# Binding a mixed surface on EngB

This site on the probable GTP-binding protein EngB posed a problem of mixed chemistry: nonpolar patches lay among charged side chains and loops with exposed backbone. Any polar group that a binder covers loses its contact with water, and that cost has to be repaid. All structures and outcomes described here were computed, and none was measured.

Target sequence: MIIKKAEYTISSPRESMCPKDTKPEFAFIGRSNVGKSSLINMLTNRKALAKTSSKPGKTLLINHFIINNEWYLVDLPGYGYAQGSSTKSSQRRLEQMIAGYILQRKQLVNLFVLIDIRHEQQRIDREFVDWLGESGVPFCIVFTKSDKLTAGKVRANAEQWMHALEDRWESLPPYFITSSSKHEGGEAVLDYIEQCIHMDEAAAEDAPDVAAEAAAKDAAKDAAEAENATEAE

Starting binder, a helical miniprotein of 77 residues: MTEELRKFLKALQLFLKAKNPEEILKAYDEAQKLADEIKETVTGKLTAEIFEAFRVYRALRRKYLRAVEKIKEEAAR

In silico complex, binder last:
């Protein structure tokens, strides 16, 4: 996918206040300092786009960016417990807002969960990913900051993180390996988004659900194989 | 495959075949009900079949939204 236009649209405190049109949404979520803003800037080829959603008062909102007048990139607040001891009621409200968007937003096609490749699987990330599976929410893992490790270490860490899911997950979610500083891996993410958009369009036409299911499965498999194959170096 | 998953997949096929806005709304309501029932019974391993069924369901949710939009546009004429 080539990005011709990427612009801020709106910040919303909850799903019910998000844009009312029918454009597909692709949301990005991760813990603080995972590199989400840098990833968004890389994907959109814009230096300052994510600066709007990083401003004080907007980091806890749902931020919509219109892409090519065709789909929304959605920048979600991070899940998990905030450092600096937010109140328990404040954390619960944030979790409810995040869950509200993810569960209720009919426009949401796929969620990208950002994980820093340098760290072992954290309990909070595992709980979130398991909750997505239990809730029937399609998602992918996006490993960030791969430039901080050797290619062999990146492959080992990604594999270890994904294999930790096998105690409960029979079919693993797709994943991507990215480095915003090296401008690597963003094209695969955008290609996956494009494939999801085409799958959604096929489902809206007379295409049989078997064909739509097969196309979605092939796209997810191809993305996962491509990411796994990138570590042959 | 569970009977619940079989019912869900059948509802998704009917939803895909629905063409006029009223049929689409009815088919979506049934698919949503069955999706909620599946989520209530998920235990143990998350199977590939369940995960793929929800991917198809999520793709079809936008068909519902487009049908609602079309009804609103027709009412505005």
């Amino acid at each position: 996918m080539i990005i011709k236009k990427a612009e801020y649209t709106i910040s919303s405190p909850r799903e019910s206040m998000c844009p009312k049109d029918t454009k597909p949404e692709f949301a990005f979520i991760g813990r603080s300092n995972v590199g989400k803003s840098s990833l968004i800037n890389m994907l959109t080829n814009r230096k300052a786009l994510a600066k709007t959603s990083s401003k004080p008062g907007k980091t806890l909102l749902i931020n919509h960016f219109i892409i090519n007048n065709e789909w929304y990139l959605v920048d979600l607040p991070g899940y998990g417990y905030a450092q600096g001891s937010s109140t328990k009621s404040s954390q619960r409200r944030l979790e409810q807002m995040i869950a509200g968007y993810i569960l209720q937003r009919k426009q949401l096609v796929n969620l990208f969960v950002l994980i820093d490749i340098r760290h072992e699987q954290q309990r909070i990330d595992r709980e979130f990913v398991d909750w997505l599976g239990e809730s029937g929410v399609p998602f992918c893992i996006v490993f960030t900051k791969s430039d901080k490790l050797t290619a062999g270490k990146v492959r080992a860490n990604a594999e270890q993180w994904m294999h930790a899911l096998e105690d409960r997950w029979e079919s693993l979610p797709p994943y991507f390996i990215t480095s915003s500083s090296k401008h690597e891996g963003g094209e695969a993410v955008l290609d996956y988004i494009e494939q999801c958009i085409h799958m959604d369009e096929a489902a809206a036409e007379d295409a049989p659900d078997v064909a739509a299911e097969a196309a979605a499965k092939d796209a997810a498999k191809d993305a996962a194989e491509a990411e796994n194959a990138t570590e042959a170096e | 495959m569970t009977e619940e998953l079989r019912k869900f997949l059948k509802a998704l096929q009917l939803f895909l075949k629905a063409k006029n806005p009223e049929e689409i709304l009815k088919a979506y309501d049934e698919a949503q009900k069955l999706a909620d029932e599946i989520k209530e019974t998920v235990t143990g391993k998350l199977t590939a079949e369940i995960f793929e069924a929800f991917r198809v369901y999520r793709a079809l949710r936008r068909k519902y939204l487009r049908a609602v939009e079309k009804i609103k546009e027709e009412a505005a004429r």

Each round was compared with the working design, the best binder up to that point.

## Helix 3 and the loop leading into it

Round 1 tried K63L in binder helix 3, where the lysine had only grazed target A203. The replacement was predicted to be neutral and was not kept. Leucine rested against target A204, but this small nonpolar contact apparently added little.

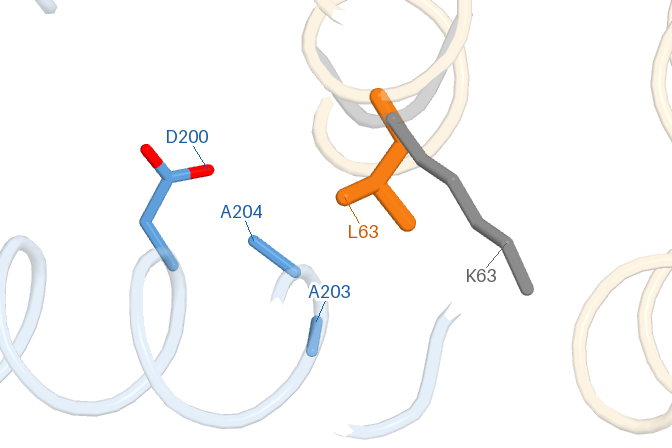
K63L near target D200, A203 and A204, with the old binder laid onto the new pose, the old side chain gray, the new one orange and target residues blue. These views use one predicted model apiece and draw its polar contacts as dashes; the description keeps to bonds found in a majority of the models.

Round 2 combined Q32E in helix 2 with T47R in the following loop. Q32 had no steady partner, and T47 had brushed target E170. The pair was predicted to be beneficial and entered the working design. R47 lay against target E170, while E32 lightly touched target K106. The pose shifted: binder A48 gained a backbone hydrogen bond with target S171 and contact with L172, while binder Y28, K39 and Y64 lost contacts. Complementary charges or the backbone pairing may have helped, but neither replacement could be credited alone.

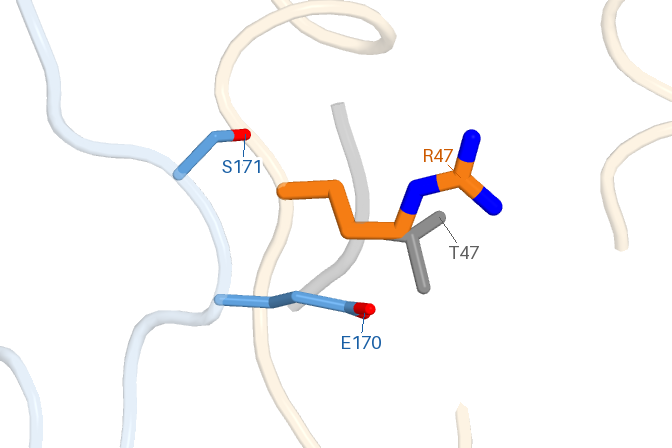
T47R beside target E170 and S171.

Round 3 made F51E in helix 3, where the ring had covered target G133, G136 and W169. The variant was far less likely to bind, by the model, and was discarded. No reliable pose emerged. Glycines leave backbone accessible to a flat ring, and glutamate probably sacrificed that fit while bringing a charge into a sheltered patch.

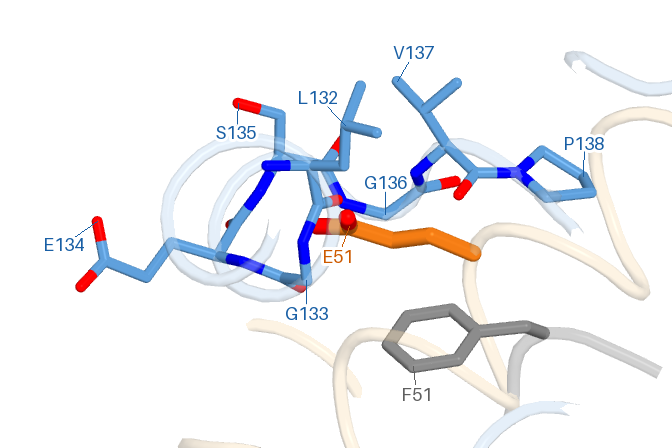
F51E laid onto the earlier design's pose, with target residues L132 through P138.

In round 4, V56F replaced a helix 3 valine that had touched target M199. It ranked far worse, so valine stayed. The binder could not be placed with confidence, which suggested that the rigid ring was too large for the space beside the methionine.

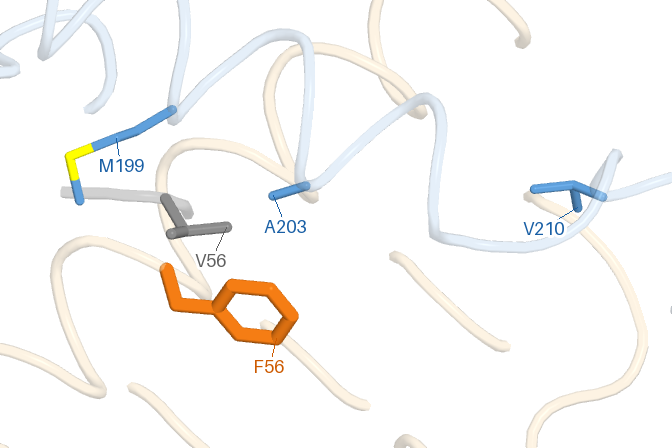
V56F with target M199, A203 and V210.

Round 5 introduced L65Y farther along helix 3, where leucine had leaned on target T22. The replacement was predicted to stabilize the complex and was carried forward. Tyrosine kept the same partner. Elsewhere, binder K45 gained contact with target W169 and a hydrogen bond to the backbone of target E166, and binder R61 bonded to the backbone of target K106. The ring may have settled the whole binder, although its own contact did not explain the gain.

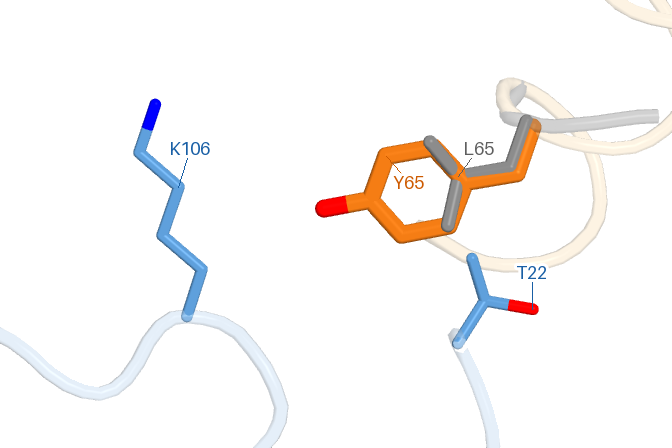
L65Y with target T22 and K106.

Round 6 tested R58Y in the middle of helix 3. Arginine had hydrogen-bonded to the backbone of target L108 and lain against V109 and P138. The replacement was predicted to be deleterious and was dropped. Tyrosine touched the same residues without the hydrogen bond. Binder K39 and R61 gained contacts, but F54, A59 and L60 lost their packing against the target. Arginine's flexible stem and hydrogen-bonding tip probably suited this spot better than a stiff ring.

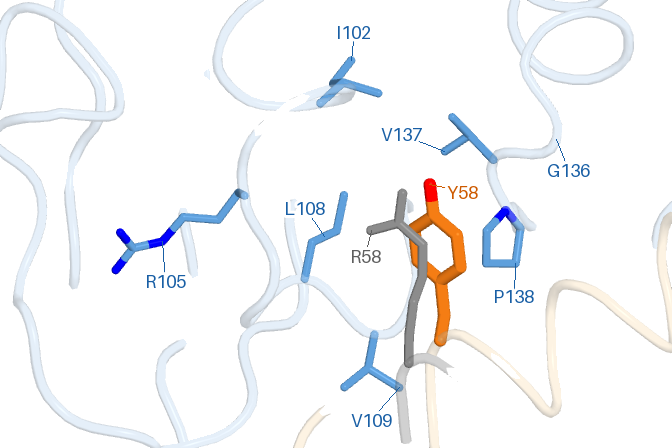
R58Y among target R105, L108, V109 and P138.

## Helices 1 and 2

Round 7 made Q13E in helix 1, where glutamine had formed a hydrogen bond with target D209. The variant ranked about the same, and the working design stood. Glutamate merely brushed target A212, the pose shifted, and binder R66 lost its salt bridge to target D200. Like charges may have separated E13 from target D209, but the contacts did not explain why these losses cost so little.

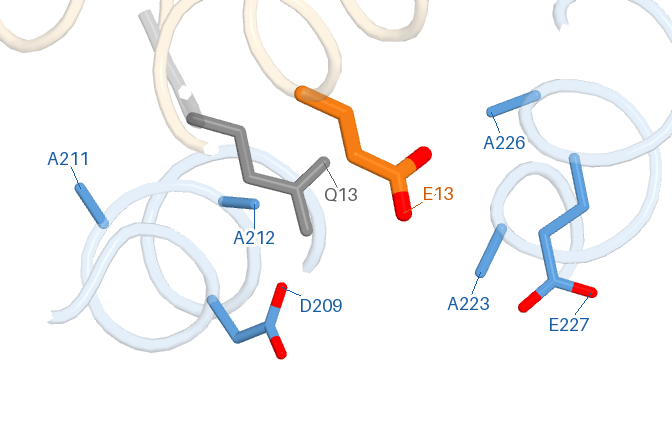
Q13E near target D209, A211 and A212.

In round 8, K39H changed a helix 2 lysine that had skimmed target S135 and G136. By the model, binding was about as likely as before, and lysine was retained. Histidine settled against target S135, a contact that seemed too peripheral to matter.

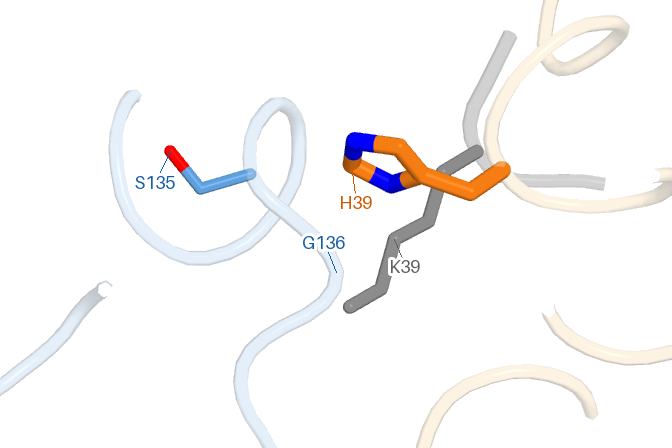
K39H beside target S135 and G136.

## The two ends of helix 3

Round 9 paired R62P with K63Y. R62 had rested on target K23 and P24, while K63 had just reached target D200. Together they were predicted to destabilize the complex severely, and neither was kept. In a different pose, P62 met target Q107, L108 and V109, while Y63 met target V109, C196 and M199 and bonded to the C196 backbone. Proline lacks the amide hydrogen that a helix needs, making it the likelier cause, though it was not tested alone.

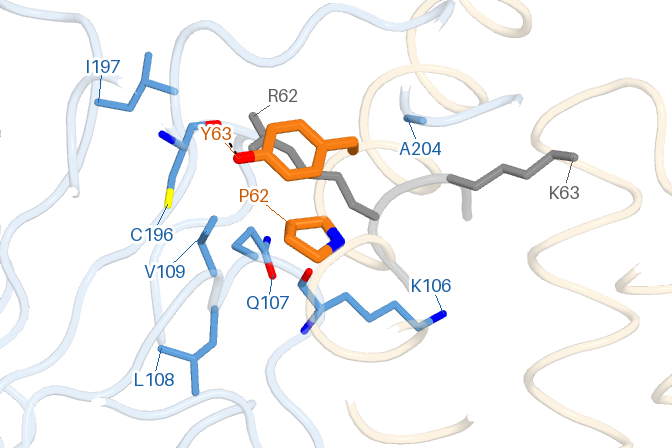
R62P and K63Y near target Q107, L108, V109 and C196, with the old binder laid onto the new pose.

Round 10 tried L46A in the loop just before helix 3. Leucine had touched target G133, E134, R168 and W169, and its backbone had paired with those of R168 and E170. The variant ranked better and became the working design. Alanine preserved the backbone bonds and the W169 contact. Binder F51 gained target V137 and F139 as neighbours, and binder R58 bonded to the backbone of target R105, although binder A48 left target L172. The smaller side chain plausibly let helix 3 sit closer.

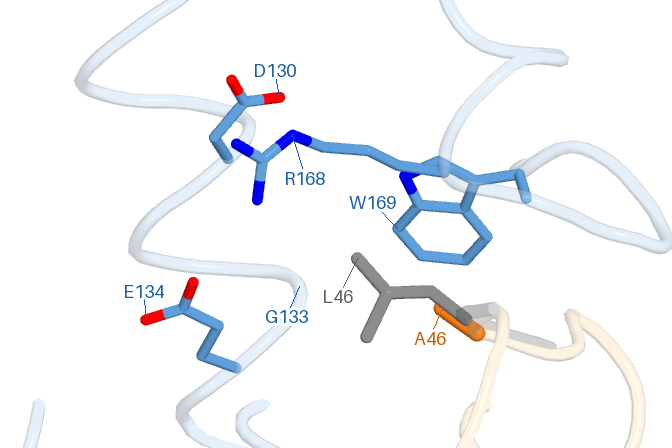
L46A with target G133, E134, R168 and W169.

Round 11 applied Y65L, restoring leucine where tyrosine had contacted target T22. This was predicted to be strongly deleterious, so tyrosine remained. Leucine touched target T22, K106 and Q107, but the pose shifted. Despite some new contacts, binder A48 lost its hydrogen bonds with target S171, binder L16 left target M199, and binder E49 approached the like charge of target E170. Together with round 5, this suggested that tyrosine favored a pose that kept the distant loop engaged.

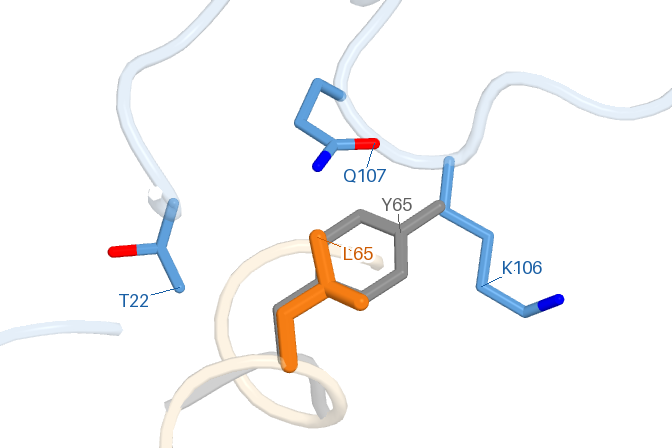
Y65L near target T22, K106 and Q107, with the old binder laid onto the new pose.

## The middle of helix 3

Round 12 made R58Y again, now with A46 present. Arginine had bonded to the backbones of target R105 and L108 while lying against V109 and P138. The variant ranked far worse and was set aside. Tyrosine kept only the packing. Binder E32 gained a salt bridge to target K106, but binder L16 and K45 lost contacts. The penalty may have exceeded that of round 6 because arginine had become more fully engaged.

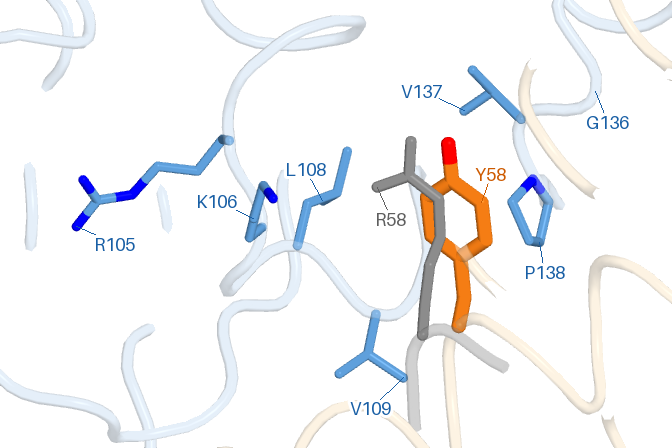
R58Y with target R105, K106, L108, V109 and P138.

Round 13 reversed a charge with R62E. Arginine had lain against the similarly charged target K23 and bonded to the backbone of target E70. The replacement was predicted to be neutral and was not adopted. Glutamate hydrogen-bonded to target T22, binder E52 reached target V210, and binder L60 left target D200. Relief of repulsion may have been offset by the lost contacts.

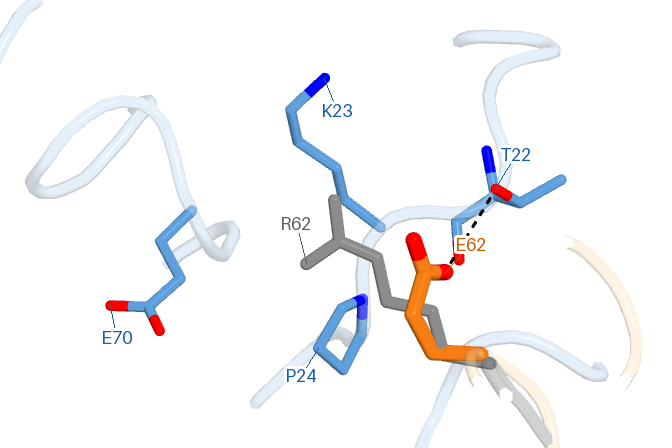
R62E beside target T22, K23, P24 and E70.

In round 14, L60P replaced a leucine that had nestled against target M199 and D200. The model made this variant much less likely to bind, and leucine stayed. There was no trustworthy pose to inspect, but proline probably distorted the helix as well as removing nonpolar contact.

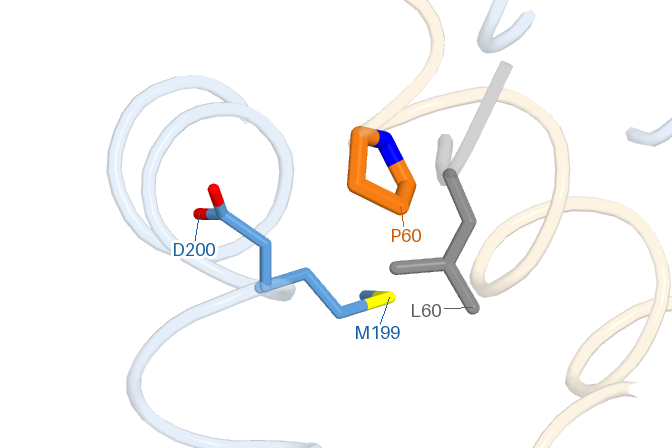
L60P with target M199 and D200.

Round 15 tried R62Q, at the arginine that had touched target K23 and bonded to the E70 backbone. It ranked about level with the working design, which was retained. Glutamine bonded to the backbone of target T22 and touched P24. This position apparently accepted positive, negative and neutral polar side chains, so loss of arginine alone was unlikely to explain round 9.

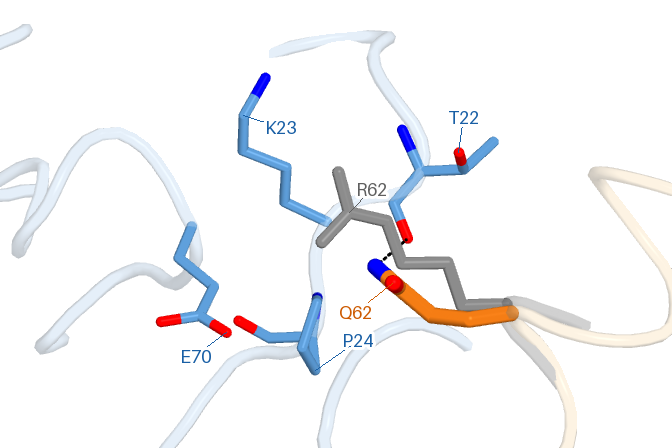
R62Q beside target T22, K23, P24 and E70.

## The interface as a whole

The best design came from round 10 and carried Q32E, L46A, T47R and L65Y. It ranked far better than the start, and its interface was predicted with confidence.

Final sequence: MTEELRKFLKALQLFLKAKNPEEILKAYDEAEKLADEIKETVTGKARAEIFEAFRVYRALRRKYYRAVEKIKEEAAR

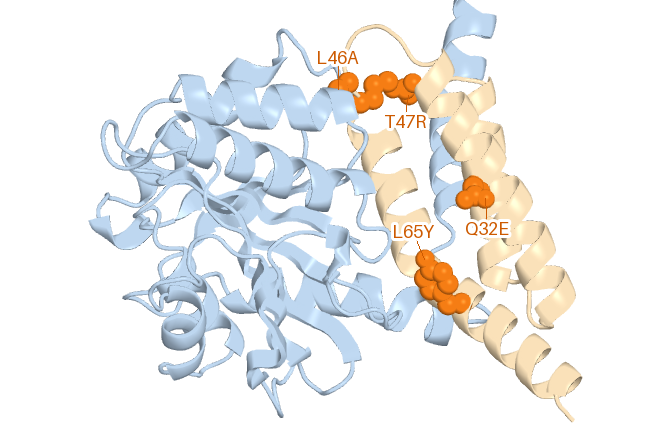
The final complex, with the target pale blue, the binder pale orange and the side chains that differ from the start as orange spheres.

The predictions favored an interface carried by an unbroken helix 3. On the binder, that meant an aromatic ring at 51 against target G133, G136 and W169, a compact nonpolar residue at 56 beside target M199, arginine at 58 to reach the target backbone, and tyrosine rather than leucine at 65. They also favored a binder loop paired with the backbone of target R168, E170 and S171, with alanine rather than leucine at 46. Binder R47 and E32 were supported only as a pair.

Binder positions 13, 39, 62 and 63 tolerated the single replacements tried, without gain. The changes to avoid, by the model, were a negative charge at 51, a bulky ring at 56, tyrosine at 58 and proline within helix 3.